# Mutating a nanobody against a Bacillales carbohydrate binding domain-containing protein

The target is a carbohydrate binding domain-containing protein from Bacillales: MIQNILTINEDFEDDTTAPWLSRNTRLITVQSNTGKKHIRFQAPVRGSETSYLAQRVTLVPNHAYKITFFAKSKSNTGKLRVSLVGSFDPGTLIPIKKIPSSYRRFTVIIPAFAIGEKTDFDLEFRIINSSTTSIILDLDTVSLTQL

The starting nanobody, numbered sequentially like the target, is: QVQLQESGGGLVQAGGSLRLSCAASGNVSSIYATGWYRQAPGKERELVASILKSGSTSYADSVKGRFTISRDNAKNTVYLQMNSLKPEDTAVYYCAAYVRGDDDDDDTYNPFYAYWGQGTQVTVSS

This is the structural model for those sequences.
Amino acid sequence: MIQNILTINEDFEDDTTAPWLSRNTRLITVQSNTGKKHIRFQAPVRGSETSYLAQRVTLVPNHAYKITFFAKSKSNTGKLRVSLVGSFDPGTLIPIKKIPSSYRRFTVIIPAFAIGEKTDFDLEFRIINSSTTSIILDLDTVSLTQL
Amino acid sequence: QVQLQESGGGLVQAGGSLRLSCAASGNVSSIYATGWYRQAPGKERELVASILKSGSTSYADSVKGRFTISRDNAKNTVYLQMNSLKPEDTAVYYCAAYVRGDDDDDDTYNPFYAYWGQGTQVTVSS
């Protein structure tokens, strides 16, 4: 049986972003869908600080992992980096112009060699903004499963 | 594209040794990592050992201390030296080469793609 390793606030329904470490993000409630919450990245313009969301995870060595999440954005610049920080995978860059304005599911595979014999990583989502406009991206329903 | 040819499998008594070879051809400079997997009857395929382009190696607990992965860059060949073999090591062994599908500049998406060999049988008799 494959189960989501993220067991705390992975759907952002708590009133805080904890246990996620975050910068330049906000918790957003969608009242039209009763009780639905998500996180919004607000990456500032020019000279911008980074906008990120990260959670510490402990993984089984030498296994592959699947990251899934829902994302939407009306921004058309910048990139979303999805990574396991500490792994041998340099990260997946998704151009925000390819992220639609309604929620779409994304899948990222981390192969077993990238985990290697290490156990502790940060699952990180980070906005890379080099533009003169702010970037807004919404993220929800993050899962990390062993393959 | 990358093509892989395994060799070196066979029948060996418990306590014996074998060396498997995974010879790569085609666009071998694009290979980011090579792994040896095995699949025993009725079991799922498992990663046994891996070696990165950098030379960094990793091993499954079940083979640590007995198996050694290595690479000969002149021959574009990755080896799995298997010592102190046990009946439970009996399986078909596969090599896999991992390539980033899109490694250009600040491109949009960089999934790993795996090329697989045909497999070589290793049988360890008691």

All structures and binding outcomes here are computational estimates, and none has been measured.

## Step 1: Asp106Arg/Phe112Ala

For the Asp106Arg/Phe112Ala variant, predicted affinity declines sharply, and no reliable binding pose emerges. In the starting design, binder Phe112 in CDR3 rests against target Asp89, Pro90, Pro111 and Phe113, whereas binder Asp106 has no stable partner. Losing the aromatic ring is the likelier cause, although the charge reversal may contribute.

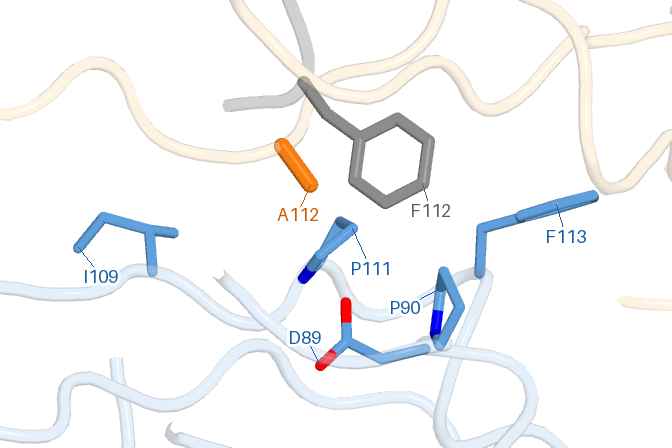
Phe112Ala, with the old side chain gray, the new one orange, and target Asp89, Pro90, Ile109, Pro111 and Phe113 blue. Here and below, any dashes link polar atoms that lie close in one sampled model; the text goes by what most predictions agree on, which may be fewer bonds.

## Step 2: Leu52Arg/Tyr98Asn

Against the working design, still the starting sequence, Leu52Arg/Tyr98Asn likely loses heavily on predicted binding. Binder Leu52 in CDR2 contacts target Phe88 and Phe113, and binder Tyr98 in CDR3 also meets the latter. The variant cannot be placed confidently, but charged and polar replacements plausibly suit these aromatic rings poorly.

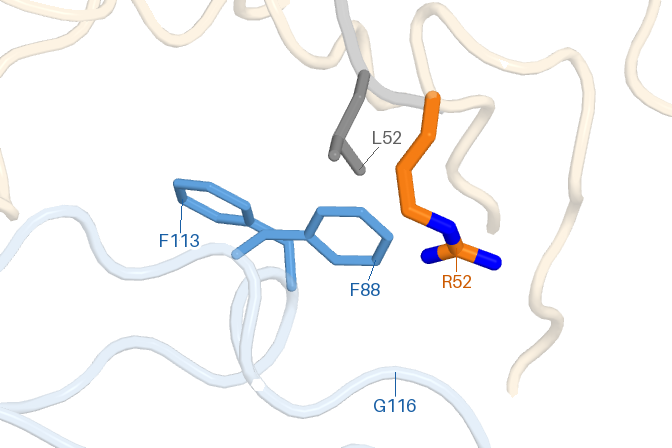
Leu52Arg beside target Phe88, Phe113 and Gly116.

## Step 3: Leu52Glu

The Leu52Glu variant's predicted affinity probably sinks far below that of the working design. This mutation alone is enough to leave the pose uncertain. Leucine offers target Phe88 and Phe113 a nonpolar surface, whereas a carboxylate would presumably have to shed water there without finding a compensating charge.

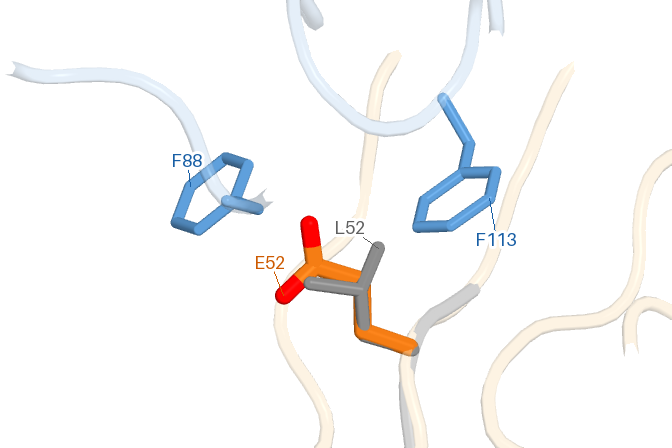
Leu52Glu overlaid on the earlier pose, with target Phe88 and Phe113.

## Step 4: Tyr109Asp

For the Tyr109Asp variant, computed affinity declines steeply, with no dependable model of the complex. Binder Tyr109 in CDR3 lies against target Thr92 and Ile94, both in a strand. Short, charged aspartate probably cannot cover that surface as the ring does.

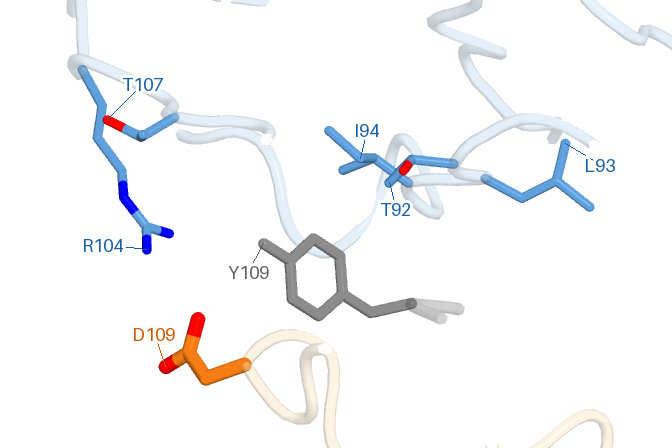
Tyr109Asp overlaid on the earlier pose, near target Thr92, Leu93 and Ile94.

## Step 5: Ala33Gln/Leu52Lys/Arg100Ile/Thr108Leu

Against the working design, Ala33Gln/Leu52Lys/Arg100Ile/Thr108Leu likely loses by a wide margin on modelled binding. Beforehand, binder Ala33 in CDR1 touches target Phe113, binder Arg100 touches target Pro90, and binder Thr108 makes no lasting contact. The charge replacing binder Leu52 is a suspect, given step 3, but the variant has no trustworthy pose and the four effects cannot be separated.

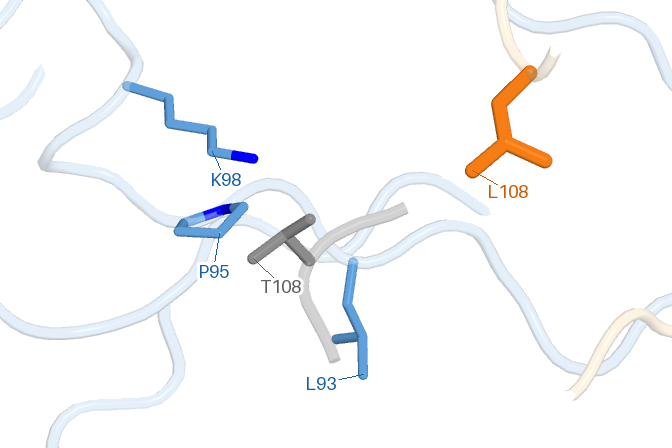
Thr108Leu overlaid on the earlier pose, with target Leu93, Pro95 and Lys98.

## Step 6: Ala33Ile/Thr57Lys/Tyr109Ile/Phe112Leu

The Ala33Ile/Thr57Lys/Tyr109Ile/Phe112Leu variant's expected affinity probably falls far below that of the working design, and its pose is unresolved. Binder Thr57 only grazes target Glu117, while the other three positions all pack against the target. Aliphatic replacements for binder Tyr109 and Phe112 may lack the necessary flat shape, or isoleucine at position 33 may crowd target Phe113.

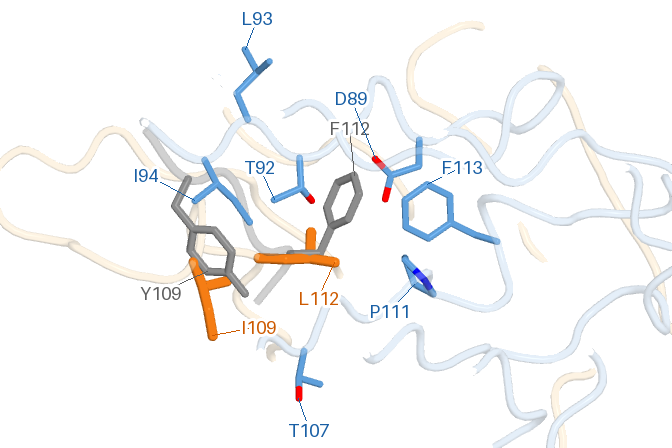
Tyr109Ile/Phe112Leu overlaid on the earlier pose, near target Asp89, Thr92, Ile94, Pro111 and Phe113.

## Step 7: Ser58Gly

For the Ser58Gly variant, predicted affinity declines. Binder Ser58 in CDR2 sits against target Glu117, which glycine scarcely reaches. Even this small side chain appears useful, although the added backbone flexibility of glycine could also carry a cost.

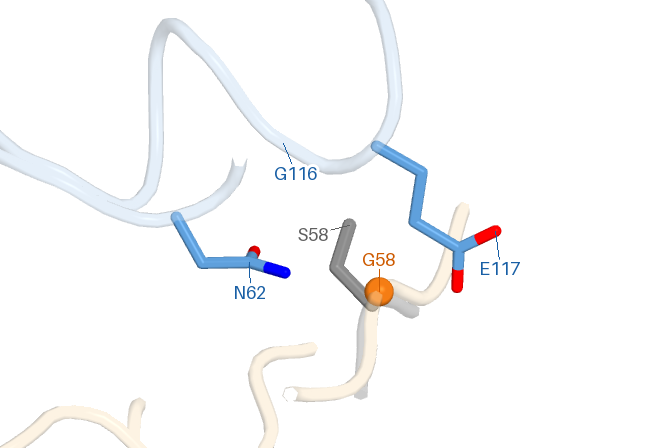
Ser58Gly beside target Asn62, Gly116 and Glu117.

## Step 8: Tyr32Ile/Ser58Asn/Thr108Ile/Ala114Glu

Against the working design, Tyr32Ile/Ser58Asn/Thr108Ile/Ala114Glu likely loses badly on computed binding. Binder Tyr32 in CDR1 hydrogen-bonds to the backbone of target Phe88 and leans on target Phe113, while binder Thr108 and Ala114 have no consistent partners. Removing the tyrosine or disturbing binder Ser58 could be responsible, but there is no reliable pose to decide between them.

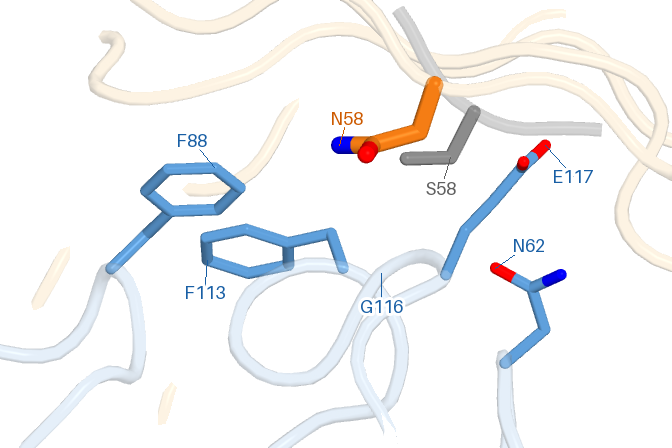
Ser58Asn with target Asn62, Phe88, Phe113, Gly116 and Glu117.

## Step 9: Leu52Val/Ser58Lys/Tyr98Thr/Tyr109Arg

The Leu52Val/Ser58Lys/Tyr98Thr/Tyr109Arg variant's predicted affinity probably drops far below that of the working design, and no convincing complex forms in the model. The original residues together contact target Phe88, Thr92, Ile94, Phe113 and Glu117. Shrinking two side chains and making two others cationic probably disrupts packing in several places at once.

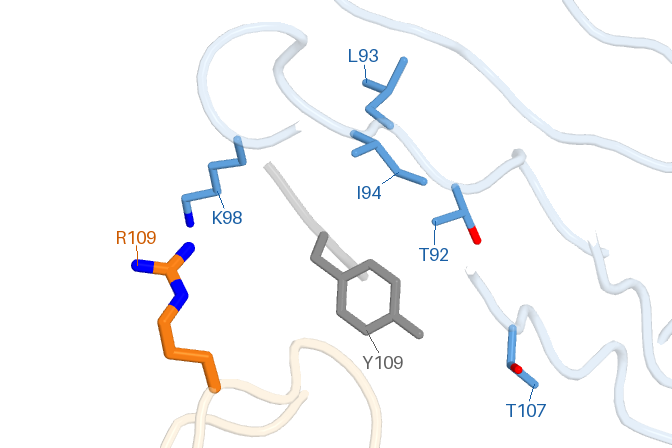
Tyr109Arg overlaid on the earlier pose, near target Thr92, Ile94, Lys98 and Thr107.

## Step 10: Tyr32Arg/Ser58Thr

For the Tyr32Arg/Ser58Thr variant, modelled affinity declines greatly, and the binder's placement is uncertain. Arginine substitutes a flexible cation for the ring beside target Phe113, while threonine adds a branch near target Glu117. As in step 8, binder positions 32 and 58 change together, so neither can be blamed alone.

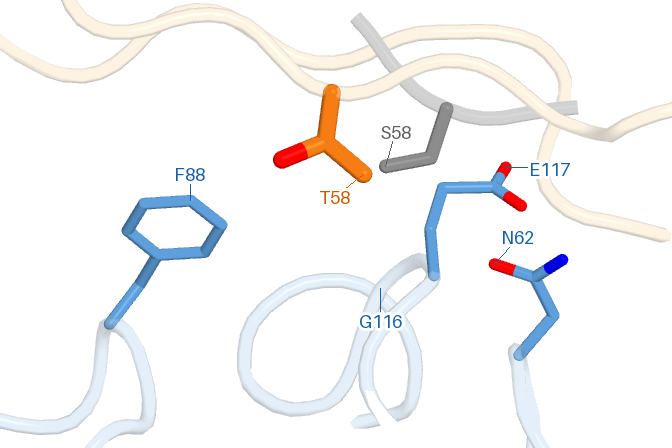
Ser58Thr with target Asn62, Phe88, Gly116 and Glu117.

## Step 11: Ala33Ser/Ser56Ile/Arg100Pro/Asp107Tyr

Against the working design, Ala33Ser/Ser56Ile/Arg100Pro/Asp107Tyr likely wins on predicted binding, and all four mutations are carried forward. Where binder Asp107 has no stable contact, tyrosine lies against target Pro100, Arg104 and Phe106 and pairs its backbone with that of target Thr107. Binder Ile56 packs against target Phe88, which serine only brushes. Binder Ser33 keeps the contact with target Phe113, while binder Pro100 gives up the one with target Pro90. The added packing at positions 56 and 107 plausibly explains the gain, though neither mutation is tested alone.

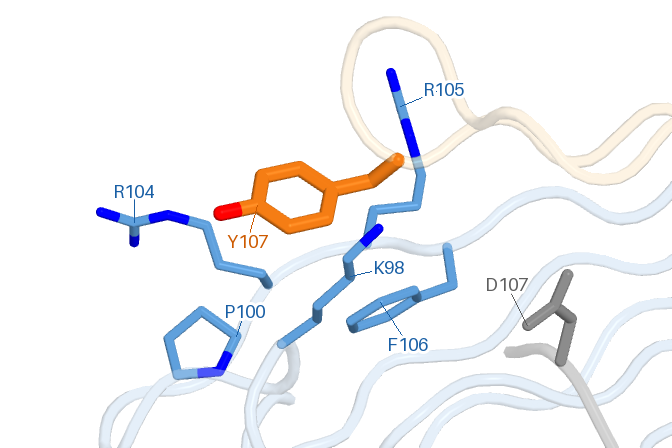
Asp107Tyr, with the old binder overlaid on the new pose, near target Pro100, Arg104 and Phe106.

## Step 12: Ser33Tyr/Leu52Lys

The Ser33Tyr/Leu52Lys variant's computed affinity probably sinks far below that of the new working design. Both original residues touch target Phe113, and the variant yields no credible pose. Tyrosine may be too large for a site that accepts alanine or serine, and lysine again brings a charge to the target's phenylalanines.

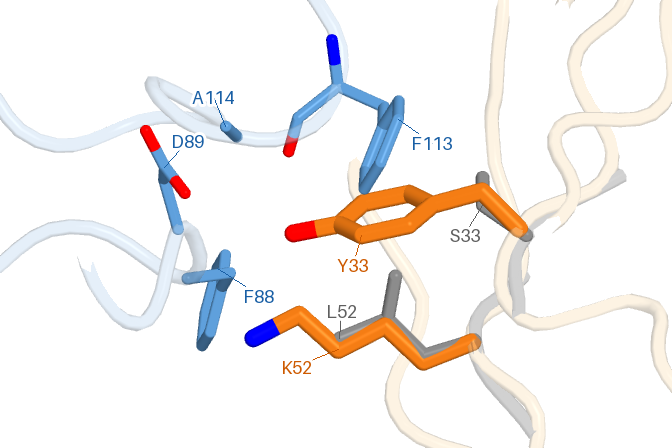
Ser33Tyr/Leu52Lys overlaid on the earlier pose, with target Phe88, Asp89, Phe113 and Ala114.

## Step 13: Tyr109Thr

For the Tyr109Thr variant, predicted affinity declines sharply. In the working design, binder Tyr109 now covers target Thr92, Ile94 and Phe106 and forms backbone-to-backbone hydrogen bonds with target Thr107 and Ile109. Threonine retains only a glancing contact with Thr92.

The losses extend further: binder Tyr107 no longer packs against target Pro100 or bonds to target Thr107, and binder Lys64 loses its packing against target Glu117. Although threonine generally suits strands, the ring seems necessary to hold this stretch of CDR3 in place.

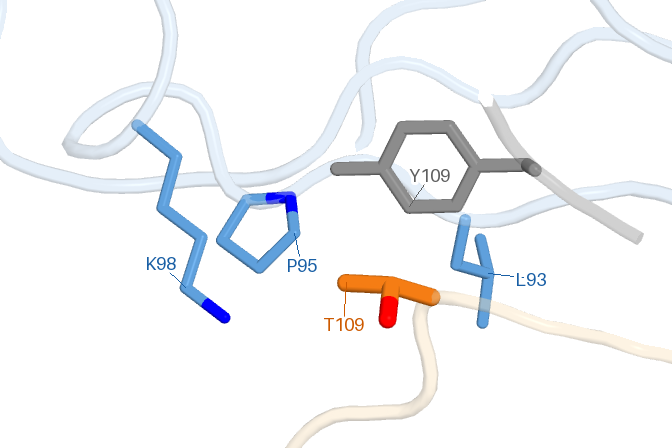
Tyr109Thr, with the old binder overlaid on the new pose, near target Leu93, Pro95 and Lys98.

## Step 14: Pro111Arg

Against the working design, Pro111Arg likely wins on modelled binding and is retained. The binder's proline touches target Ile109, whereas arginine lies along target Asp89 and Pro90 and hydrogen-bonds to the backbone of target Gly91. The gain belongs to this single mutation, probably because a long hydrogen-bond donor can reach the target loop, where the aspartate may also favor a positive charge.

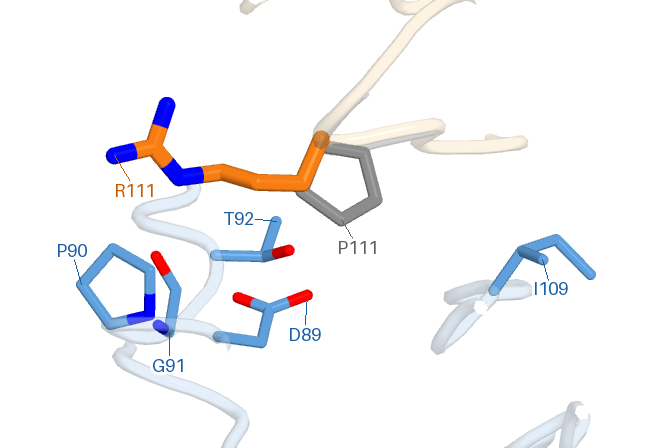
Pro111Arg with target Asp89, Pro90, Gly91, Thr92 and Ile109.

## Step 15: Asn110Arg/Tyr113Leu

The Asn110Arg/Tyr113Leu variant's predicted affinity probably rises above that of the working design, and both mutations are kept. Binder position 110 contacts target Ile109 before and after, and binder position 113 has no persistent partner in either form. Nearby, binder Arg111 gains packing against target Gly91 and Thr92, while binder Tyr107 loses target Pro100. CDR3 may settle differently, but the contacts do not clearly explain the gain.

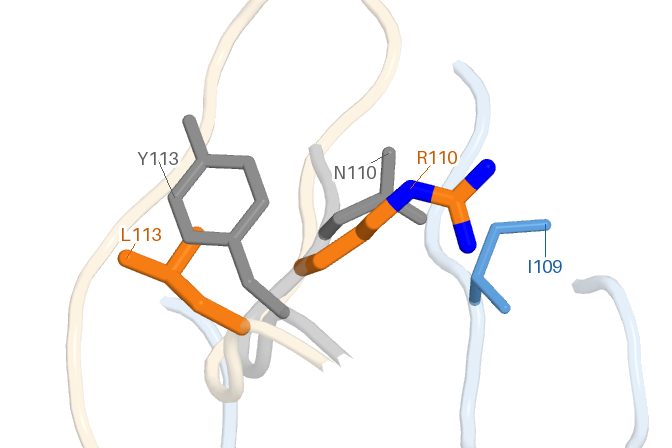
Asn110Arg/Tyr113Leu with target Ile109.

## Step 16: Ser33Ala/Ser58Asn/Tyr107Asp/Arg111Gly

For the Ser33Ala/Ser58Asn/Tyr107Asp/Arg111Gly variant, expected affinity declines. Binder Asp107 keeps the backbone bond to target Thr107 but lacks the ring's packing against target Arg104 and Phe106, and binder Gly111 loses the arginine's contacts. Binder Asn58 touches target Gly116 and Glu117 without the hydrogen bonds that serine now makes to target Asn62 and the Glu117 backbone. Binder Ala33 still meets target Phe113, so the other three mutations are the likelier causes.

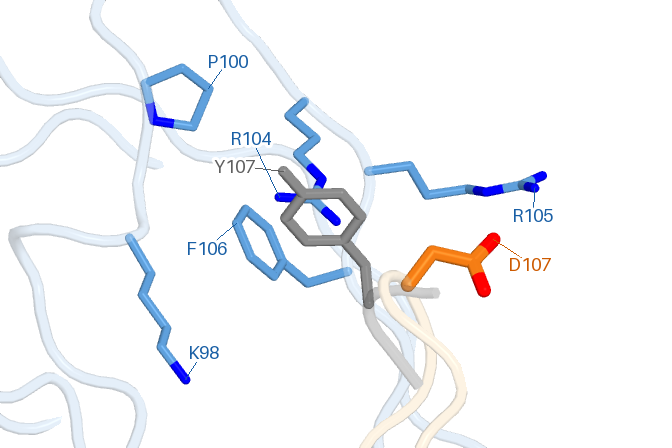
Tyr107Asp near target Lys98, Pro100, Arg104 and Phe106.

## Step 17: Thr57Asn/Ser58Glu

Against the working design, Thr57Asn/Ser58Glu likely loses on computed binding. Binder position 57 remains marginal to the interface. Binder Glu58 keeps the bond to the backbone of target Glu117 and adds contacts with target Phe88 and Gly116, but brings its negative charge close to that of Glu117. Binder positions 58 and 59 both lose their hydrogen bonds to target Asn62, and binder Arg111 loses packing against target Gly91 and Thr92. Repulsion and lost bonds plausibly outweigh the extra contact.

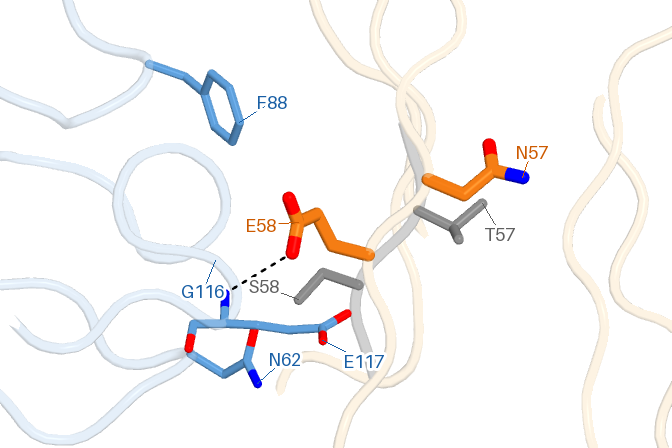
Thr57Asn/Ser58Glu with target Asn62, Phe88, Gly116 and Glu117.

## Step 18: Arg111Lys/Phe112Thr

The Arg111Lys/Phe112Thr variant's predicted affinity probably falls far below that of the working design, with no reliable pose. Lysine preserves the charge but not the guanidinium group of the arginine that bonds to target Gly91. Threonine removes the ring lying against target Asp89, Pro90, Pro111 and Phe113. That loss echoes steps 1 and 6, although binder Phe112 is never mutated alone.

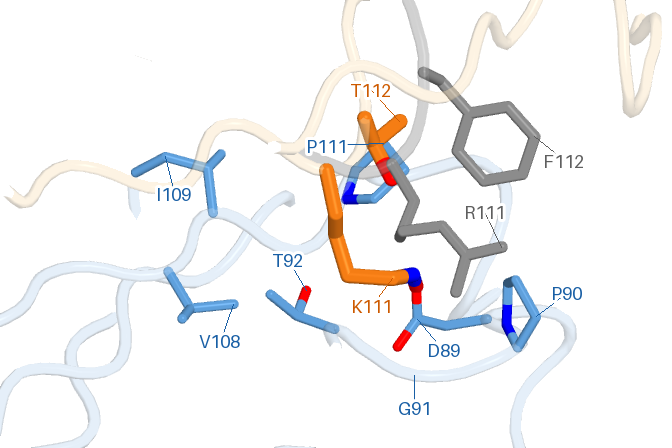
Arg111Lys/Phe112Thr near target Asp89, Pro90, Gly91, Thr92 and Pro111.

## The final design

The best design is that of step 15, which carries Ala33Ser/Ser56Ile/Arg100Pro/Asp107Tyr/Asn110Arg/Pro111Arg/Tyr113Leu. Its interface is modelled with confidence, and its predicted binding is far better than that of the starting nanobody.

Its sequence is: QVQLQESGGGLVQAGGSLRLSCAASGNVSSIYSTGWYRQAPGKERELVASILKSGITSYADSVKGRFTISRDNAKNTVYLQMNSLKPEDTAVYYCAAYVPGDDDDDYTYRRFLAYWGQGTQVTVSS

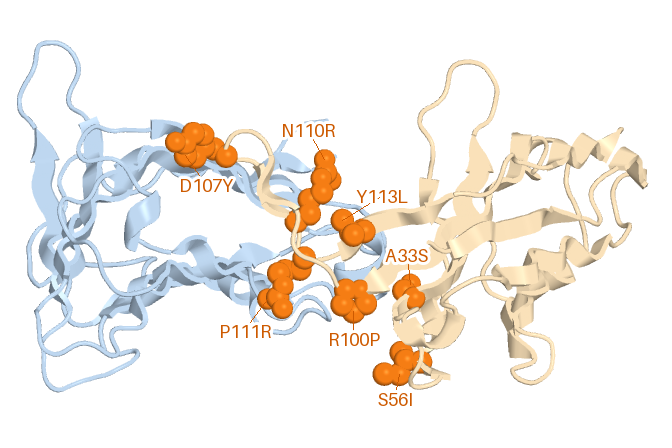
The final complex, with the target pale blue, the binder pale orange and the side chains that differ from the start as orange spheres.

## What the target wants from a binder

Around target Phe88 and Phe113, the predictions favor an uncharged, largely nonpolar surface, supplied by binder Tyr32, Leu52, Ile56, Tyr98 and Phe112, with a small residue at position 33. Along the target strand from Arg104 to Ile109, they favor tyrosines at binder positions 107 and 109, which combine ring packing with backbone pairing. Arginine at binder position 111 adds a hold on target Asp89, Gly91 and Thr92.

Near target Asn62 and Glu117, the preferred residue at binder position 58 is a small, hydrogen-bonding serine, accompanied by the backbone of binder Tyr59. The final model also has salt bridges from binder Lys64 to target Glu117 and from binder Asp104 to target Lys98, although no step tests them.

The predictions argue most directly against a negative charge at binder position 52, a short polar residue at 109 and glycine at 58. On the weaker evidence of combined mutations, they also disfavor a positive charge at 52, bulk at 33, an acid at 58, and removal of the rings at 32, 98, 107 or 112.